Tuning a minibinder against a DUF306 protein

The target was a DUF306 domain-containing protein from Alphaproteobacteria, possibly just one domain of it: MISSVRMVGITAMFYISGCAGVPRSTEPLVGAWIVEDIAGRGIIDYSRIELVLEYDEQLSGSTGCNLLLGRYRVDGSAMTIDVAMTTRKVCPEALMYQERVFLGAIESIDSYRFDPTGALVLQDGNQPWVLAQSHKRRP

The starting design was a 75-residue minibinder: GRRRRYVTFRLRMNERVAEAFIRYLRRLPAEEYYALKNPRVFRRILRSFRREYPIDPREFSDGPIEFKFAARRRR

The predicted pose of the binder on its target:
């Protein structure tokens, strides 16, 4: 009789100790987002529209002409943006129109999602208003 | 959306100084941005900025830099 020794493979998973606290609901949104589309319109080539979202619901950015500050709120997929302040520099009329459309769009949204490429889609019901790509910013 | 009320302050500063002022304002909690529409609060914060950001007075040129503040939305 040959004695059989079976080693049961105990999966010694060295658990990564997550000492971090519970993630905020804002966490997937945190970062810099470069806007590529507003209401089905592209962005004027020489302009740059940006939203920077922070963990503490602070929002800042650029309209392509003016700077903005505000806040956002997130609950699940529900999201609102409130722009508290902008600068009011005068730019060429095309940029002023783009700014008006952008500010109207972000203040009209009620939700967000990520598309399959990881782009941020800000939407009003089923109407997508803003498409933005993540951008890593250097301090 | 609904028509919003705005308060506008017109400042003599160039764009570089305006960007620095915006960076200064980012140090405030977001809800405090709404207090800036009060002229006394805005002027107090601007004075604090000028003390902390040593700028050549000539950089406060006749630029048409205006700061527009929205009333907080009711939700």
């Amino acid at each position: 009789m040959i004695s059989s020794v079976r080693m049961v493979g105990i999966t010694a998973m060295f658990y990564i100790s997550g000492c971090a606290g519970v993630p905020r609901s804002t966490e997937p949104l945190v970062g810099a987002w470069i806007v590529e589309d507003i209401a089905g319109r592209g962005i004027i080539d020489y302009s740059r529209i940006e939203l920077v979202l922070e963990y503490d619901e602070q929002l800042s950015g650029s309209t392509g002409c003016n700077l903005l500050l505000g806040r956002y709120r997130v609950d699940g997929s529900a999201m609102t943006i409130d722009v508290a302040m902008t600068t009011r520099k005068v730019c060429p009329e095309a940029l002023m129109y783009q700014e008006r459309v952008f500010l109207g769009a972000i203040e009209s949204i009620d939700s967000y999602r990520f598309d399959p490429t990881g782009a941020l889609v800000l939407q009003d019901g089923n109407q997508p208003w803003v498409l933005a790509q993540s951008h890593k910013r250097r301090p | 959306g609904r028509r919003r009320r705005y308060v506008t302050f017109r400042l003599r500063m160039n764009e570089r100084v305006a960007e620095a002022f915006i960076r200064y304002l980012r140090r405030l909690p977001a809800e405090e941005y709404y207090a800036l529409k009060n002229p006394r609060v805005f002027r107090r914060i601007l004075r604090s900025f000028r003390r902390e950001y040593p700028i050549d007075p000539r950089e406060f040129s006749d630029g048409p830099i205006e700061f527009k503040f929205a009333a907080r939305r009711r939700r």

Every structure and effect described here came from computational prediction rather than measurement.

The binder laid its second strand alongside a target strand, with Glu66, Lys68 and Ala70 making backbone hydrogen bonds to target Arg88, Thr86 and Ala84. Its two helices covered a largely hydrophobic patch around target Leu67, Leu69, Ala84 and Met85. Salt bridges tied binder Arg4 to target Asp82 and Glu107, and binder Glu15 to target Lys89. Each round mutated the parent sequence, meaning the best binder design so far.

Round 1. Phe69Tyr added a hydroxyl to a second-strand ring that rested on target Met85. Predicted binding was impaired, and the parent sequence stayed. The variant could not be placed reliably on the target, so there were no contacts to explain the result.

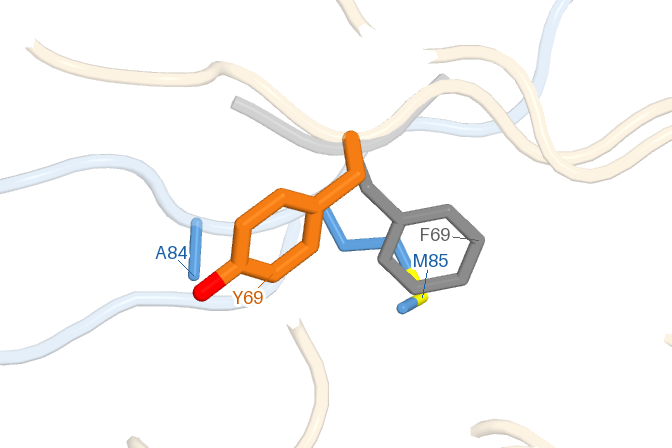
Phe69Tyr, with the old side chain in gray, the new one in orange, and target Ala84 and Met85 in blue. These views use one predicted model apiece and draw its polar contacts as dashes; the text follows the consensus of the predictions, so the two can differ.

Round 2. Tyr33His changed a second-helix residue that hydrogen-bonded to target Gln58 and lay against target Gln58, Leu69, Gly70 and Ala84. The computed verdict was that it made little difference, so tyrosine stayed. Histidine still touched target Gln58 and Leu69, while binder Arg73 gained a salt bridge to target Asp82. A smaller ring apparently sufficed.

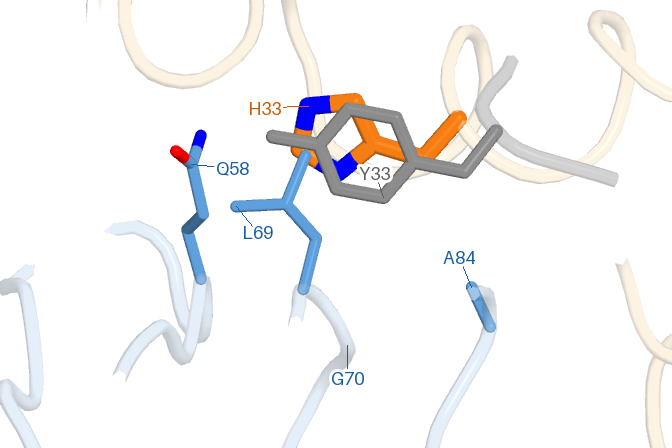
Tyr33His beside target Gln58, Leu69, Gly70 and Ala84.

Round 3. Leu25Tyr enlarged a first-helix side chain that touched target Leu69. This binder was predicted to bind far more weakly than the parent sequence and was dropped. No dependable pose emerged, so crowding by the larger ring is only a guess at the cause.

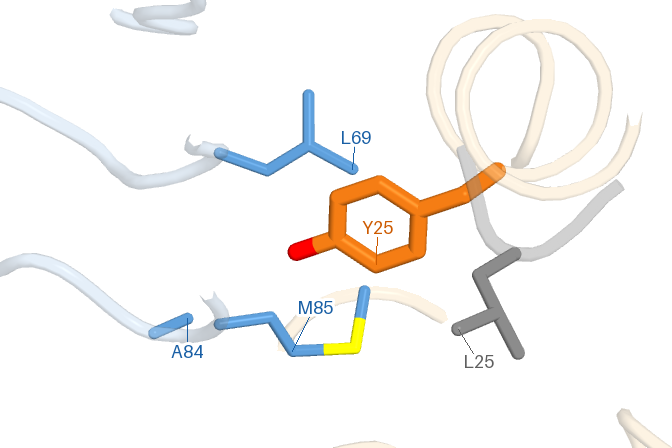
Leu25Tyr near target Leu69, Ala84 and Met85.

Round 4. Arg73Asn altered the loop after the second strand, where arginine hydrogen-bonded to the backbone of target Glu107. The mutation was predicted to be roughly neutral for binding and was not kept. Asparagine found no lasting partner on the target, suggesting that the hydrogen bond was dispensable.

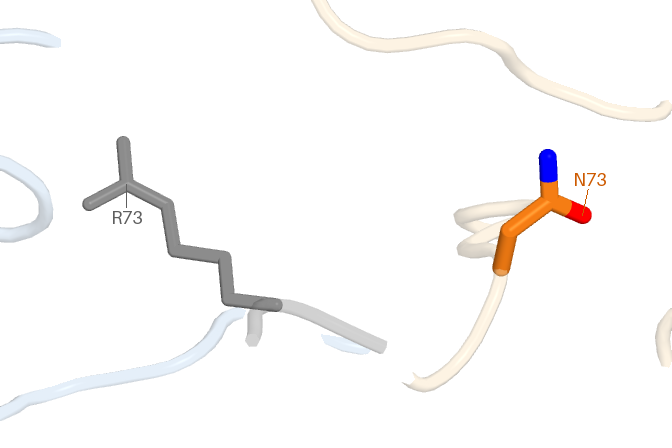
Arg73Asn, with the old binder overlaid on the new pose and no target residue near enough to draw.

Round 5. Arg73Pro replaced the same arginine, the partner of target Glu107, with proline. The modelled binder gripped the target far better and became the parent sequence. Proline only grazed target Asp82, but binder Arg74 now lay against that aspartate and bonded to it through its own backbone. Binder Arg26 gained a salt bridge to target Glu54, while binder Glu15 and Ile22 lost packing against target Lys89 and Thr87, respectively. Proline restricts backbone motion and may have held the loop in a useful shape.

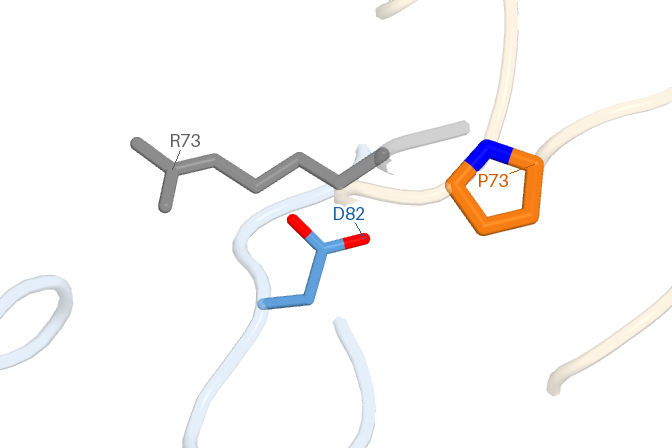
Arg73Pro near target Asp82, with the old binder overlaid on the new pose.

Round 6. Glu19Gln removed the charge from a first-helix residue lying against target Leu67. Predicted binding was essentially unchanged, and glutamate stayed. Glutamine made the same contact, which seemingly did not need a charge, though binder Arg74 lost its packing against target Asp82.

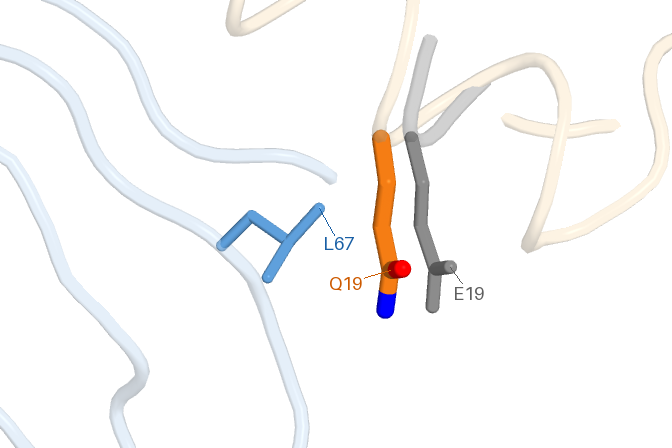
Glu19Gln beside target Leu67.

Round 7. Lys68Arg changed a second-strand residue that paired with the backbone of target Thr86 and leaned on target Arg88. The computed verdict was beneficial, and the mutation joined the parent sequence. Both contacts persisted, despite the neighboring positive charges. Arginines can stack their flat ends together, which might have helped, but the contacts alone did not explain the gain.

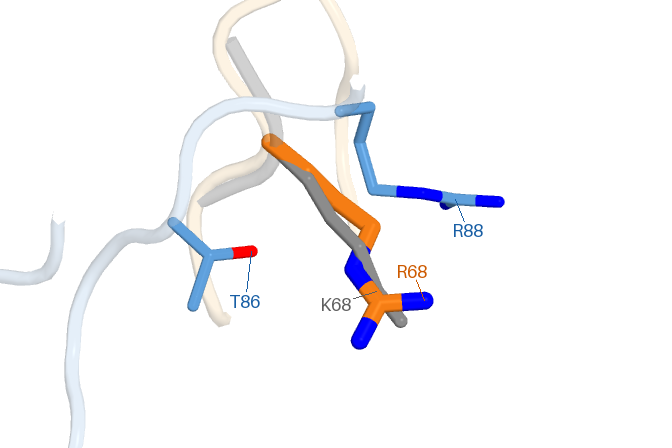
Lys68Arg beside target Thr86 and Arg88.

Round 8. Glu31Arg and Tyr33Gln came together in the second helix, where the glutamate brushed target Arg71 and the tyrosine covered target Gln58, Leu69, Gly70 and Ala84. This binder was predicted to bind far more weakly than the parent sequence, and neither mutation was kept. Binder Arg31 had no stable contact, and Gln33 retained only the hydrogen bond to target Gln58. Binder Arg4, Leu28 and Tyr34 also lost contacts, although Arg74 gained a bond to the backbone of target Glu107. Lost ring packing was a plausible cause, but this round could not separate the mutations.

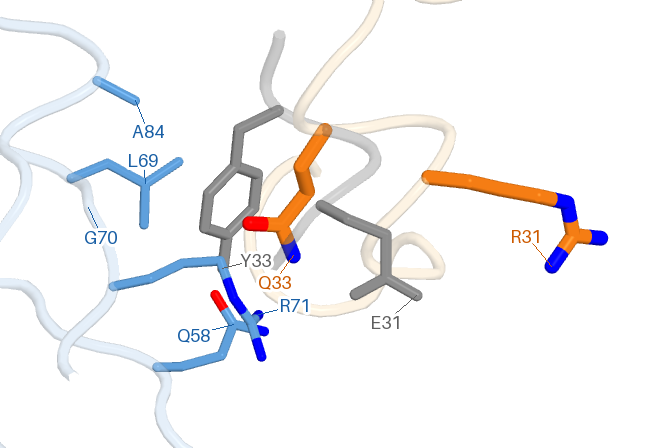
Glu31Arg and Tyr33Gln with target Gln58, Leu69, Gly70, Arg71 and Ala84.

Round 9. Tyr33Asn alone replaced the ring over that same target patch with a short amide. It was predicted to be strongly detrimental to binding and was discarded. Again only the hydrogen bond to target Gln58 survived at this position. Binder Arg4 lost its bond to the backbone of target Val83, and binder Tyr34 its packing against target Asp82. The ring probably mattered more than the hydrogen bond.

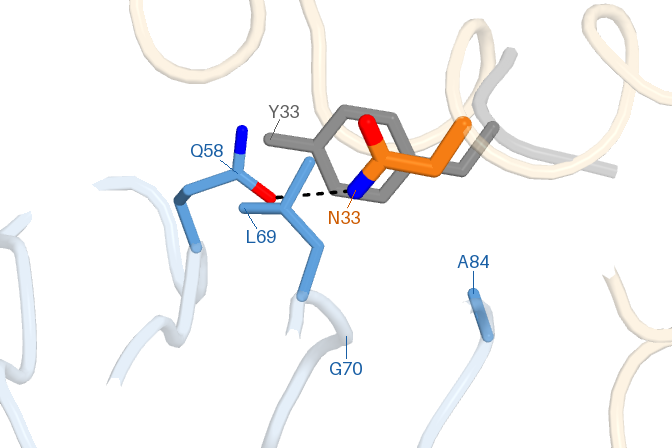
Tyr33Asn beside target Gln58, Leu69, Gly70 and Ala84.

Round 10. Glu31Phe and Tyr34Phe changed the second helix, where the glutamate grazed target Arg71 and the tyrosine rested on target Asp82 and Ala84, hydrogen-bonding to the aspartate. With both, the modelled binder gripped far worse, so the parent sequence stood. Binder Phe31 only skimmed target Arg71, while binder Phe34 touched target Arg71, Asp82, Val83 and Ala84 without the hydrogen bond. Binder Tyr33 and Arg74 also lost some packing. The missing hydroxyl may have mattered, but neither mutation was tested alone.

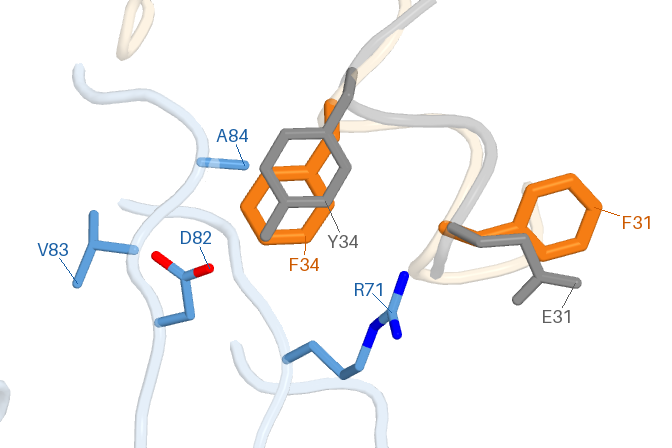
Glu31Phe and Tyr34Phe with target Arg71, Asp82, Val83 and Ala84.

Round 11. Arg4Asp reversed the charge of a loop residue that formed salt bridges with target Asp82 and Glu107 and bonded to the backbone of target Val83. Predicted binding was severely impaired, and arginine stayed. Aspartate held no consistent contact, probably because the acidic patch repelled it. Binder Arg5 picked up a salt bridge to target Glu107, but binder Arg74 lost one to target Asp82.

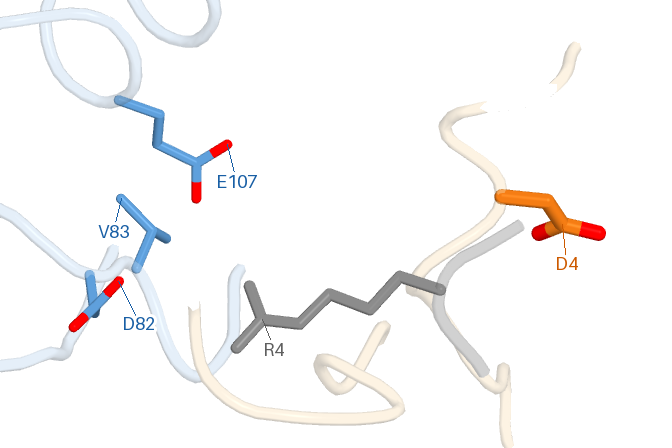
Arg4Asp near target Asp82, Val83 and Glu107.

Round 12. Arg68Glu reversed the charge of the strand residue that paired with target Thr86 and lay against target Arg88. The computed verdict was heavily detrimental, and the mutation was dropped. Glutamate kept both contacts and even formed a salt bridge with target Arg88, while binder Tyr34 lost packing against target Asp82. These changes did not readily explain so large a setback.

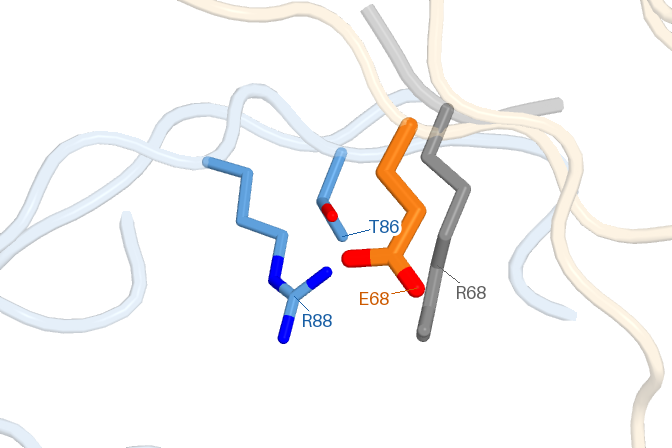
Arg68Glu beside target Thr86 and Arg88.

Round 13. Ile22Val and Glu66Asp each trimmed a side chain by one carbon. The first-helix isoleucine touched target Leu67, Leu69 and Met85, and the second-strand glutamate lay against target Arg88 and paired with its backbone. This binder was predicted to bind more strongly than the parent sequence and replaced it. The contacts were the same, leaving the gain unexplained, and neither mutation could be credited alone.

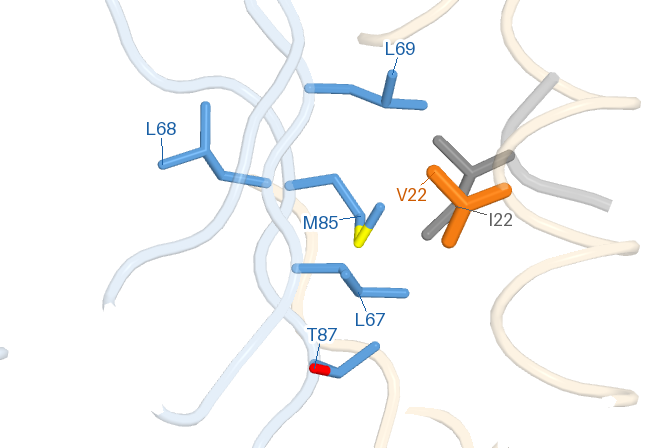
Ile22Val among target Leu67, Leu68, Leu69, Met85 and Thr87.

Round 14. Glu15Gln neutralized a first-helix residue that, in this parent sequence, both leaned on target Lys89 and formed a salt bridge with it. The expected effect on binding was about neutral, so glutamate remained. Glutamine hydrogen-bonded to the same lysine, which may have compensated for the lost charge pair.

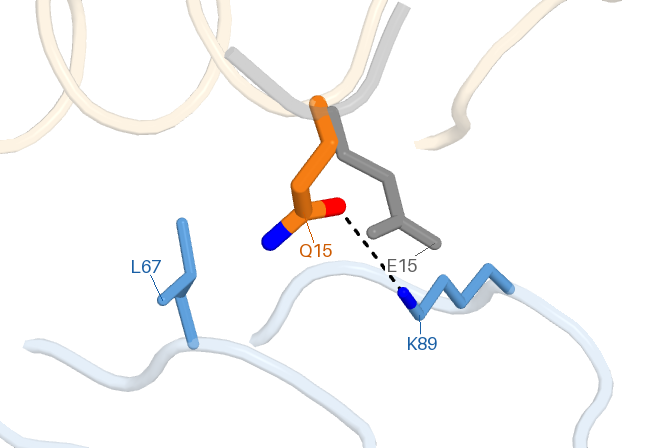
Glu15Gln near target Leu67 and Lys89.

Round 15. Phe69Trp enlarged the second-strand ring resting on target Met85. With it, the modelled binder gripped the target worse, and phenylalanine stayed. Tryptophan still touched the methionine, so the contacts gave no clear cause, though the space may have suited a smaller ring.

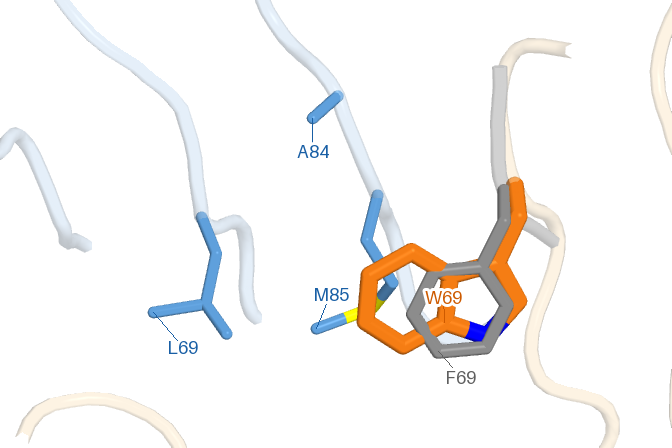
Phe69Trp near target Leu69, Ala84 and Met85.

Round 16. Tyr33Trp enlarged the second-helix ring, which by now covered target Leu69, Gly70 and Ala84 without bonding to target Gln58. Predicted binding was about unchanged, and tyrosine was retained. Tryptophan covered the same residues and also reached target Gln58. As with histidine, a different aromatic ring seemed acceptable here.

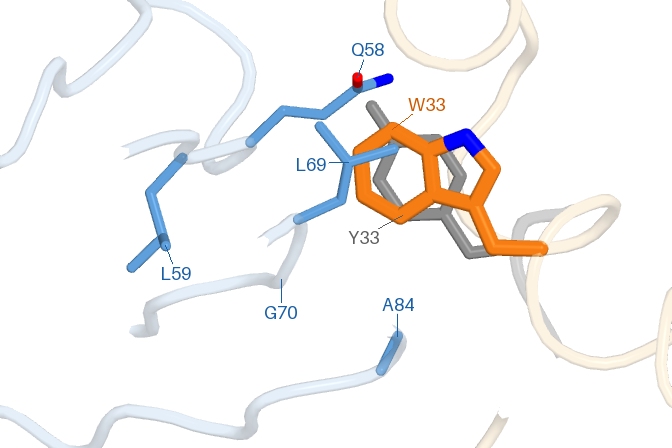
Tyr33Trp beside target Gln58, Leu59, Leu69, Gly70 and Ala84.

Round 17. Phe69Tyr again added a hydroxyl to the ring touching target Met85, this time in the updated parent sequence. The computed verdict was strongly detrimental, and it was not kept. Tyrosine still met the methionine, but binder Leu25 replaced Val22 against it. Binder Arg4 lost its bond to target Val83, and binder Arg26 its salt bridge to target Glu54. Like tryptophan, tyrosine adds bulk and polarity, which may have disturbed a close hydrophobic fit.

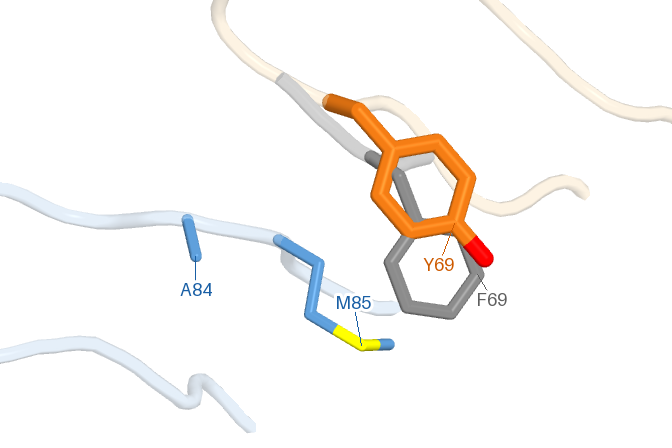
Phe69Tyr beside target Ala84 and Met85.

Round 18. Tyr33Arg put a flexible, charged chain in place of the ring over target Leu69, Gly70 and Ala84. This binder was predicted to bind far more weakly than the parent sequence and was set aside. Arginine touched target Gln58 and Leu69 and hydrogen-bonded to target Gln58 and the backbones of target Leu59 and Gly70. Histidine had been tolerated with similar packing, so the missing ring or the cost of burying a charge was a plausible cause.

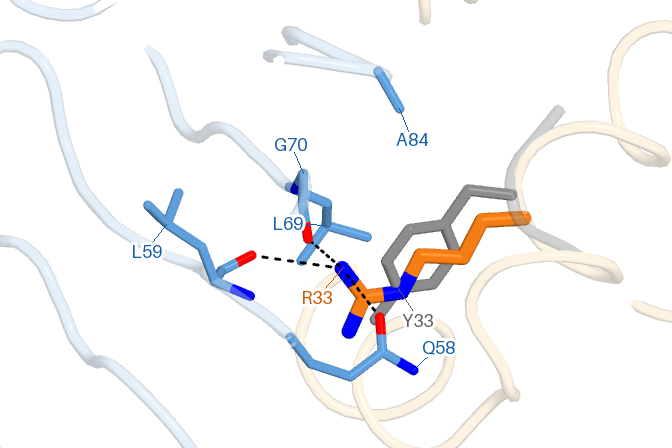
Tyr33Arg beside target Gln58, Leu59, Leu69, Gly70 and Ala84.

The best design emerged from round 13 and carried Ile22Val, Glu66Asp, Lys68Arg and Arg73Pro. It was predicted to bind far better than the starting design, with a confidently modelled interface.

Its sequence was: GRRRRYVTFRLRMNERVAEAFVRYLRRLPAEEYYALKNPRVFRRILRSFRREYPIDPREFSDGPIDFRFAARPRR

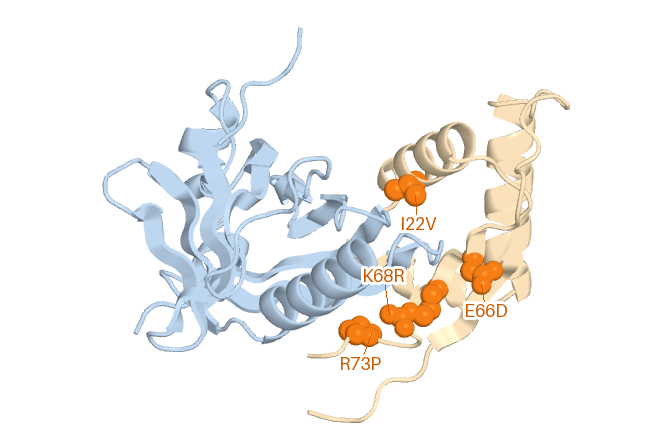
The whole final complex, with the target in pale blue, the binder in pale orange and the side chains that differ from the start as orange spheres.

For this target, the predictions favored a binder that paired positions 66, 68 and 70 with the backbone of target Arg88, Thr86 and Ala84 and covered the adjoining hydrophobic patch. On the binder, that meant phenylalanine at 69, leucine rather than tyrosine at 25, and an aromatic ring at 33. Val22 and Asp66 were favored as a pair, as was keeping Glu31 with Tyr34. Around that core, the predictions preferred arginine at 4 facing target Asp82 and Glu107, arginine at 68 beside target Arg88, and proline at 73 in the loop. The charges at binder positions 15 and 19 each seemed optional.

The predictions argued against larger or more polar rings at binder position 69, amides or arginine at 33, and acidic side chains at 4 or 68, even when glutamate at 68 offered a new salt bridge.